Engineer: The target is nucleoredoxin from Cacopsylla melanoneura: MSINSPICTSSPKISNIDQSVELLSSVSKFDLGGRCSRNGQERITFHTLTSSCQVLGLYFSAHWCPPCKAFTPQLIETYWTLKEEGRQFEIIFISSDRSETSYQTYLNCMPWLSIPYNHSTTRSSLATLYNIQGIPSLVLLSCKEKKNSKF

The starting minibinder is: MEREFEDDDVRLRLRAEAVGGLRILAELEHYPDSSPYARARMQLLAQALIFEAFGMEPPEPAREVLDAFRRR

Computed backbone of the complex, before any changes:
Amino acid sequence: MSINSPICTSSPKISNIDQSVELLSSVSKFDLGGRCSRNGQERITFHTLTSSCQVLGLYFSAHWCPPCKAFTPQLIETYWTLKEEGRQFEIIFISSDRSETSYQTYLNCMPWLSIPYNHSTTRSSLATLYNIQGIPSLVLLSCKEKKNSKF
Amino acid sequence: MEREFEDDDVRLRLRAEAVGGLRILAELEHYPDSSPYARARMQLLAQALIFEAFGMEPPEPAREVLDAFRRR
């Protein structure tokens, strides 16, 4: 609630993270951006991502949004800089586009992943959980740490 | 613990919470009707935060923009 969960007085931070994992895990297959280097036959799920990436970005954006269209090229540059340094950085685009055509046009310019457009409830629920009031917005998550042997 | 910093049309939140191996590092948000100047600052903040997430020194001028933002 430090961010402002409008209603709940309990532990909203823990709830937001748990709900994010649940929502992202419900996506059976993420879409690939048009500039993504991944094999188009590979099925990408949230479990696959968290097992292999160190930092995950949730990118809230839309093709109709001029600030987003200015921000996206810079995010792409940073994304490739980190990937060229061998860093395990992934981004999931969460669209606020108003049609599937607009969504696909915008996604075609991106080198990362996306929640499918027809998963509209997942997209809106994530925006609500992070109290997204404007776009572009970027949430950075750490999802990979050094693993100890099992005990 | 949550720390909030705001500038003109950009909001930064820093968190140190972890659940199931996930931890929120930062939240950046561009407010509606923001100035073109704020857009450039958000781009540099994002770059700096991403570099820091990997334990890398952010390049200038992104490092200085992030440092100035945190001094507020």

Analyst: All structures and binding effects here are computed, not measured.

Engineer: Trial 1 puts R13M and Q47Y into the binder. What happens?

Analyst: The pair is expected to reduce affinity greatly. Binder R13 only brushes target Y130 and N131, and binder Q47 grazes target T78. The variant cannot be placed reliably, and those faint contacts do not explain why. The start remains the baseline.

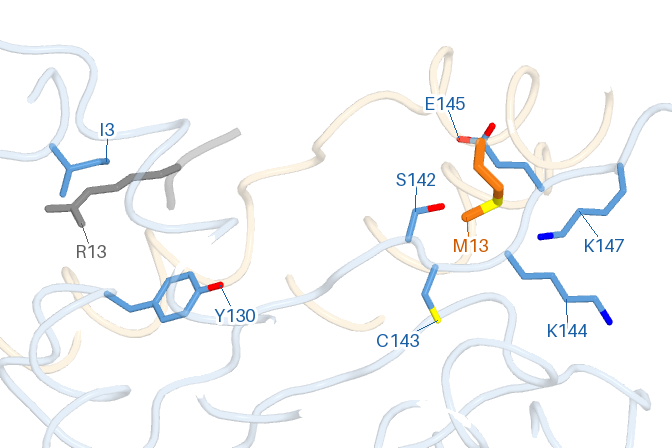
R13M overlaid on the earlier pose, with the old side chain gray, the new one orange and target residues, including Y130 and S142, blue. Only one of the repeated predictions is pictured each time, with dashes for its possible hydrogen bonds; some don't hold up in repeat predictions, and the text doesn't count them.

Engineer: Trial 2 tries R11H, E29N, R39L and F51S.

Analyst: Predicted affinity is about unchanged, so the baseline stays. N29 trades hydrogen bonds to the backbone of target Q133 and G134 for one to S137. Binder L39 gains contact around target P67 and F71, while S51 loses target L82. Gains and losses may cancel.

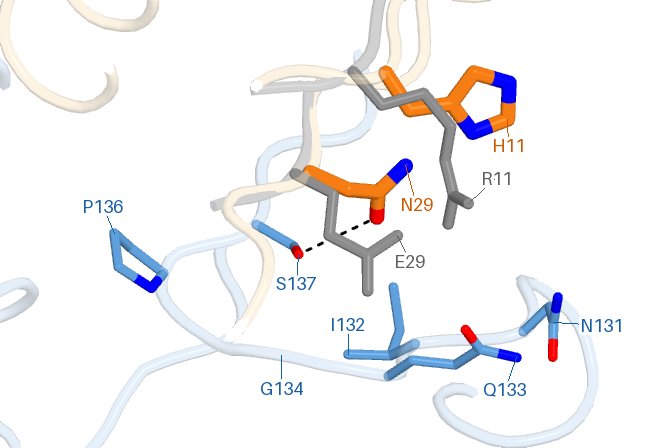
E29N and R11H with target N131, Q133, G134 and S137.

Engineer: What about R15F, G21P, L22P and E27I in trial 3?

Analyst: They are expected to enhance affinity, and become the baseline. In the binder's third strand, I27 keeps target V139 and adds P12 and Y130, plausibly suiting this nonpolar patch better than glutamate. Binder F15 meets target P12, where arginine met K13. The prolines may stiffen the binder loop beside target V21 and C143. Binder R13 also gains hydrogen bonds to the backbone of target Y130 and N131. No single mutation can be credited.

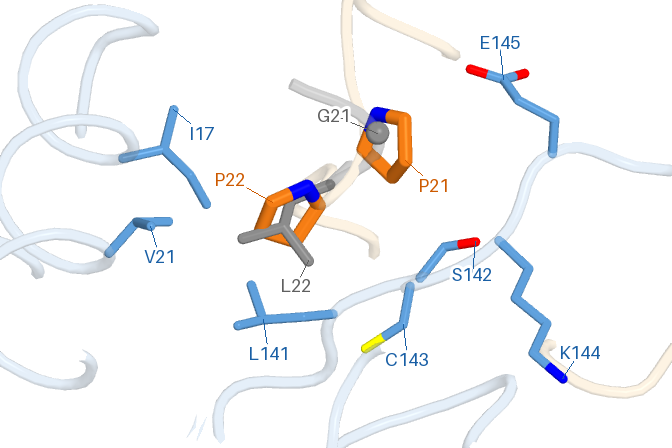
L22P and G21P with target V21, C143 and E145.

Engineer: Trial 4 changes the first helix with E52M and F54L.

Analyst: This pair is expected to enhance affinity and is carried forward. Binder E52 had no lasting partner, whereas M52 lies against target F151, as binder L14 now does. L54 touches fewer residues than phenylalanine but keeps target V55 and L82, and its backbone hydrogen-bonds to target Q54. Covering the aromatic ring of F151 may supply the gain.

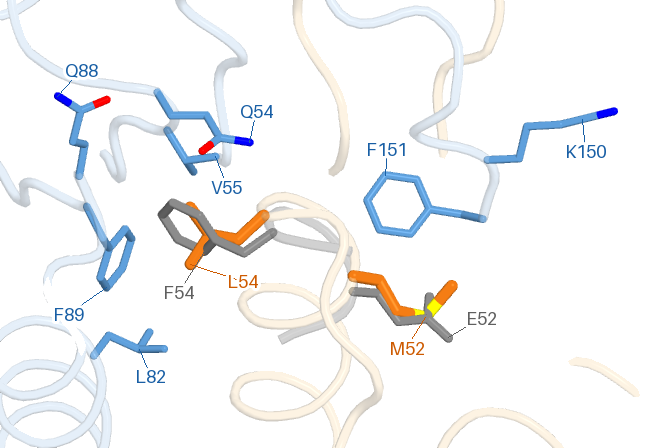
F54L and E52M with target Q54, V55, L82 and F151.

Engineer: Trial 5 combines E29R, A46T, M52A and L54M.

Analyst: A large reduction in affinity is expected. Binder A52 gives up target F151 for K150. R29 bonds to the backbone of target Y130 and N131, while binder R11 and R13 lose their bonds there, suggesting competition among the arginines. The wider reach of binder M54 apparently cannot compensate.

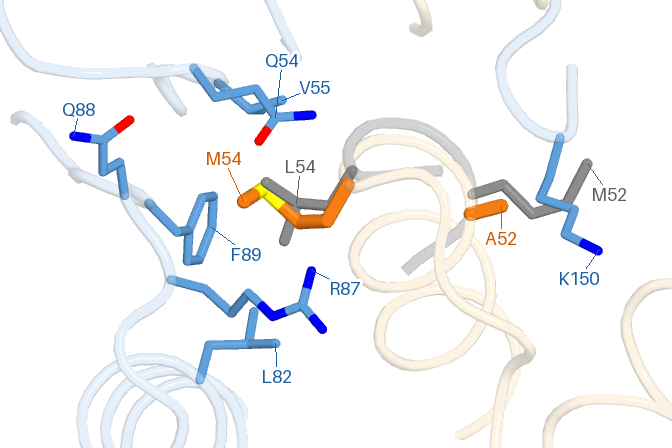
L54M and M52A with target V55, L82, F89 and K150.

Engineer: How does trial 6 fare, with V19A, I27Y, L28I and H30W?

Analyst: It is expected to reduce affinity sharply. Binder Y27 leaves target Y130 and bonds to the N131 backbone, which binder R11 and R13 release. W30 spreads onto target F71 and L138, and I28 keeps its backbone pairing. The bulkier rings may disturb the fit around the strand despite adding contacts.

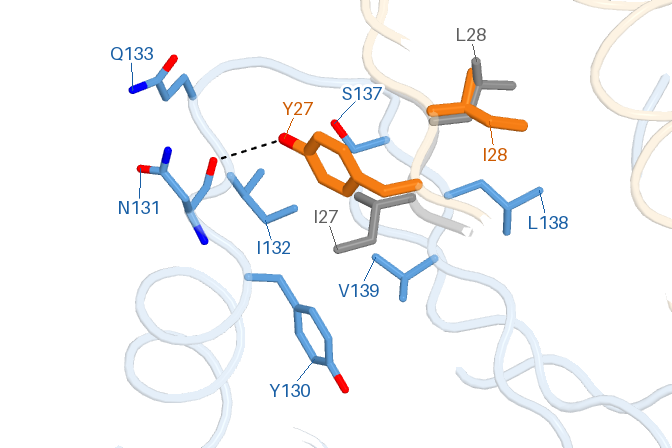
I27Y and L28I with target Y130, N131, L138 and V139.

Engineer: Trial 7 is R11L with A53N.

Analyst: Expected affinity falls steeply, and no dependable bound arrangement emerges. In the baseline, R11 bonds to the backbone of target N131, and A53 nestles against target V55 and F151. Leucine's side chain cannot make that bond, and asparagine brings a polar group to a greasy spot, so either could be responsible.

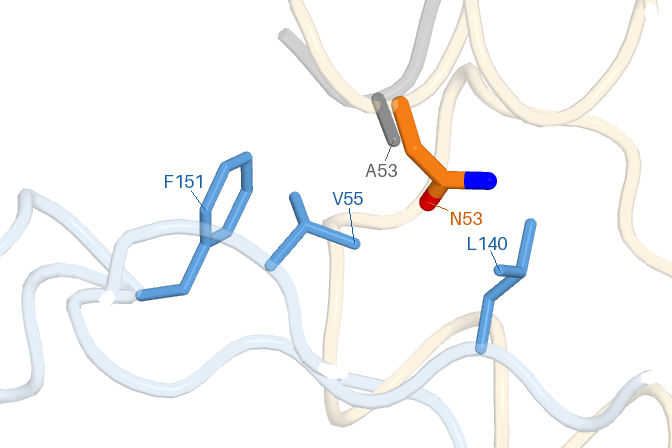
A53N with target V55, L140 and F151.

Engineer: And V19L, I24T, L25P and Y31W in trial 8?

Analyst: These are expected to reduce affinity greatly. The binder sits differently: positions 24 and 25 let go of the target, and W31 meets target P67 and A70. Binder L25 had paired with the backbone of target L140. Proline lacks an amide hydrogen and fits strands poorly, so it may break that pairing.

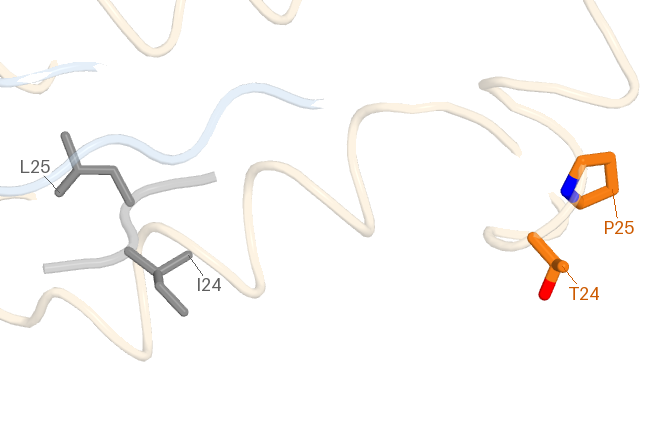
L25P and I24T, with the earlier binder overlaid on the variant's pose and no target residue near enough to draw.

Engineer: Trial 9 brings E6R, I24P, H30L and M42F.

Analyst: Together they are expected to enhance affinity, giving a new baseline. Binder L30 retains target P67 and P136, and F42 retains target F71 and P136, perhaps fitting this ring-rich surface more snugly. P24 keeps only target I17, R6 has no stable partner, and binder R11 gains a bond to target Q133. The contacts do not single out a cause.

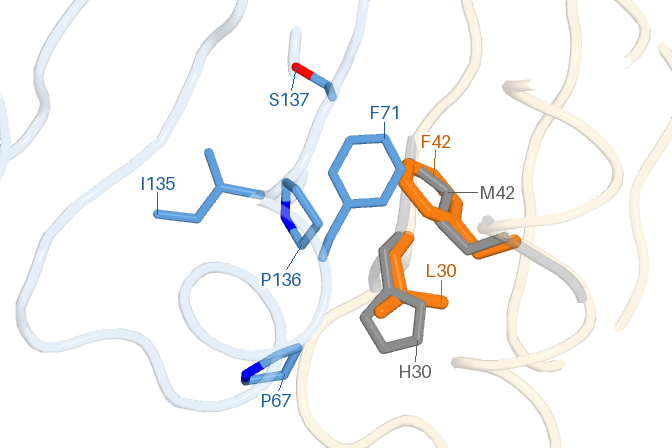
H30L and M42F with target P67, F71 and P136.

Engineer: Trial 10 alters the third strand with A26R, I27T, L28A and E29H.

Analyst: That is expected to reduce affinity severely. The binder shifts, losing the backbone bonds from positions 26 and 28 to target L140 and L138, along with I27's hold on target Y130 and V139. Strand pairing seems to depend on the side chains around it.

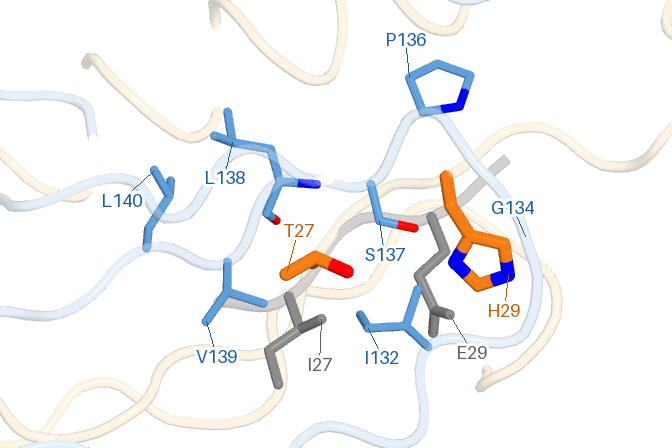
E29H and I27T with target G134, S137, L138 and V139.

Engineer: What do A26L, I27V, F42Y and L54F do in trial 11?

Analyst: They leave predicted affinity roughly level and are not kept. Binder Y42 adds hydrogen bonds to the backbone of target P136 and L138, and binder L26 and F54 broaden their contacts, but V27 loses target Y130. The new bonds may merely repay the cost of taking a hydroxyl out of water.

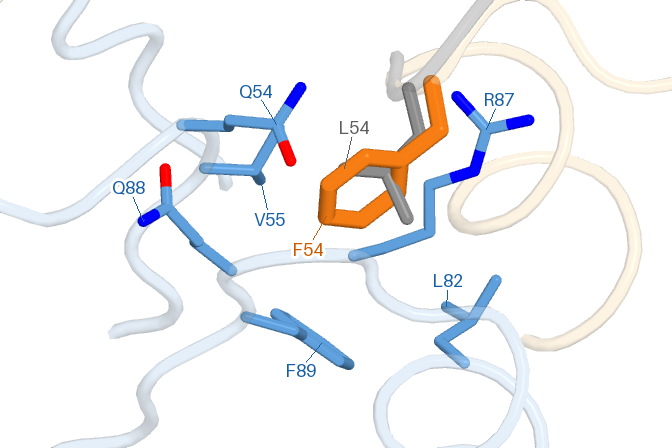
L54F with target V55, L82, R87 and F89.

Engineer: Trial 12 has R23K, F42I, A53G and R70Y.

Analyst: The set is expected to reduce affinity. Binder K23 loses the bond to target K144's backbone, I42 loses target P136, and G53 only skims target V55 and F151. Binder Y70 reaches F151, but that seems too little to offset the looser fit. Glycine may also weaken the helix.

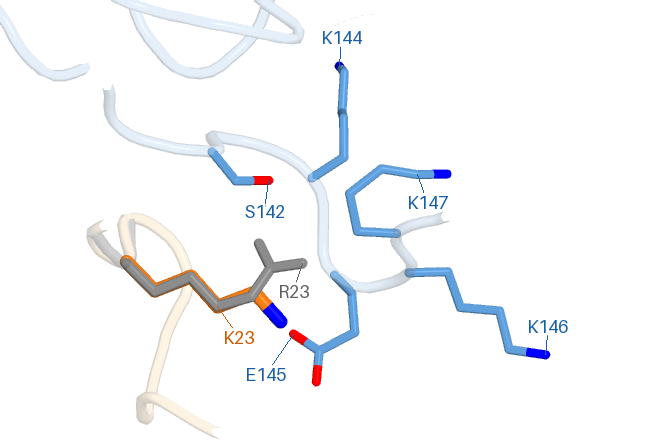
R23K with target S142 and K144.

Engineer: Trial 13 pairs A16S with R23H.

Analyst: Little change in affinity is expected, and the baseline stands. Binder S16 grazes target K147. H23 keeps the backbone pairing with target S142 but drops the K144 bond. That bond thus looks dispensable, which points toward the other mutations in trial 12.

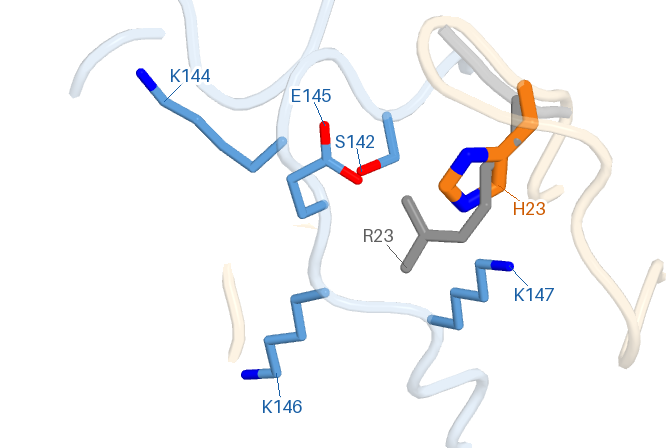
R23H with target S142, K144 and K147.

Engineer: What follows from I27A and E29V in trial 14?

Analyst: Affinity is predicted to hold about steady, and neither is adopted. Binder A27 loses most of isoleucine's contact, and V29 loses the bonds to target Q133 and G134. Neighbors may compensate: binder F15 reaches target Y130, binder Y31 bonds to target Q133, and binder L30 pairs with target I135.

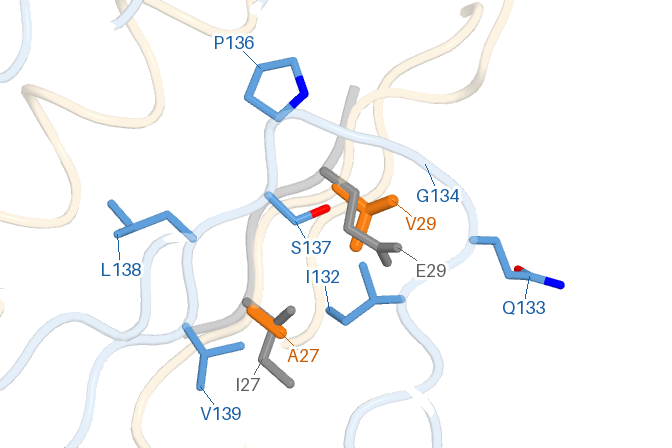
E29V and I27A with target Q133, G134 and V139.

Engineer: Trial 15 introduces R13I, A18L, E29L and R39F.

Analyst: Reduced affinity is expected. Binder I13 and L29 lose their hydrogen bonds to the target backbone between Y130 and G134, and binder R11 loses its bond to target N131. F39 adds target A70 and F71. Since a nonpolar residue at 29 was tolerated in trial 14, losing R13 is a likelier cause, though it is not isolated.

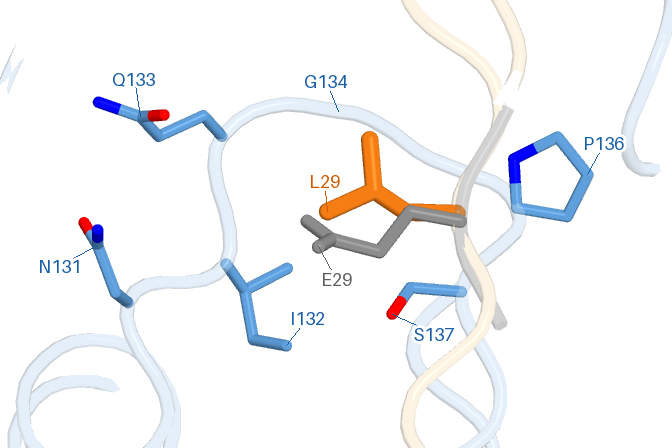
E29L with target Q133, G134 and S137.

Engineer: Trial 16 uses A16I, R23K, A26V and A53M.

Analyst: This variant is expected to reduce affinity substantially. Binder M53 extends to target L140, L141 and S142, and V26 also meets L140. Meanwhile binder L25 loses side-chain contact with L140 and L141, and binder L14 loses target F151. The larger residues may crowd out well-placed neighbors.

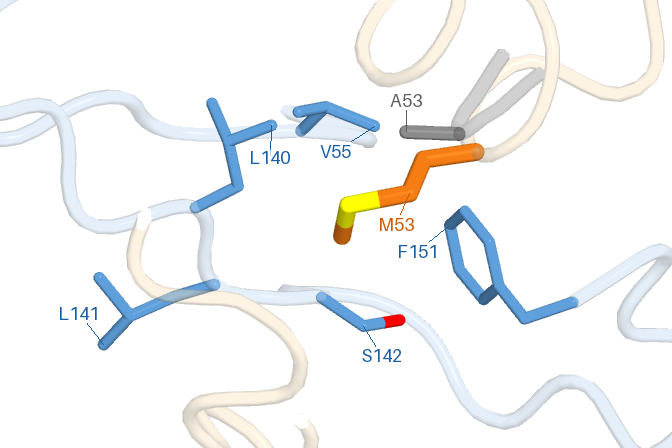
A53M with target V55, L140, L141 and F151.

Engineer: And trial 17, with E17R, P24I, A26L and I27F?

Analyst: Predicted affinity is greatly reduced. Binder I24 regains target Y130 and L141, but F27 loses Y130. As L26 settles against target L140, binder L25 loses side-chain contact with L140 and F151. A26L was tolerated in trial 11, so the ring at 27, or the combination, may be at fault.

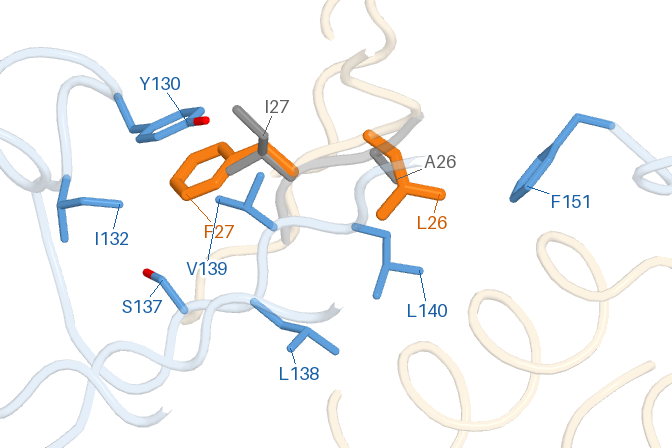
I27F and A26L with target Y130, V139, L140 and F151.

Engineer: Which design is best overall?

Analyst: The baseline from trial 9, with far better predicted affinity than the start and a confidently modelled interface. It carries E6R, R15F, G21P, L22P, I24P, E27I, H30L, M42F, E52M and F54L: MEREFRDDDVRLRLFAEAVGPPRPLAILELYPDSSPYARARFQLLAQALIFMALGMEPPEPAREVLDAFRRR

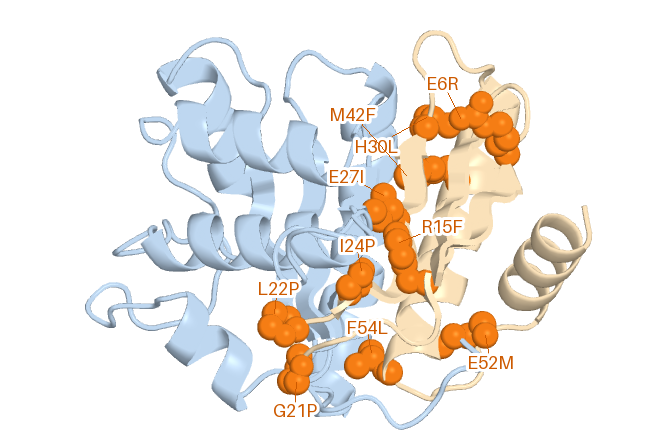
The whole final complex, with the target pale blue, the binder pale orange and side chains that differ from the start as orange spheres.

Engineer: What does this target want from a binder?

Analyst: The predictions favor a strand, binder positions 23 to 30, paired with the target backbone from P136 to S142. The best design has leucine at 25 and 30, isoleucine at 27, and prolines at 21, 22 and 24. Alongside, they favor a nonpolar helix face: an aromatic at 42 against target F71 and P136, I50 and L54 around target F89, and M52 and a small A53 against target F151. Arginines at binder 11 and 13 supply hydrogen bonds around target N131, while the side chains at 23 and 29 look more negotiable.

Because mutations came in groups, the warnings are inferences. The predictions disfavor proline at binder 25, aromatic rings at 27, rewriting 26 to 29 at once, removing R13, and replacing A53 with glycine or something larger or polar. Added contacts seem to help little when they displace a neighbor's existing ones.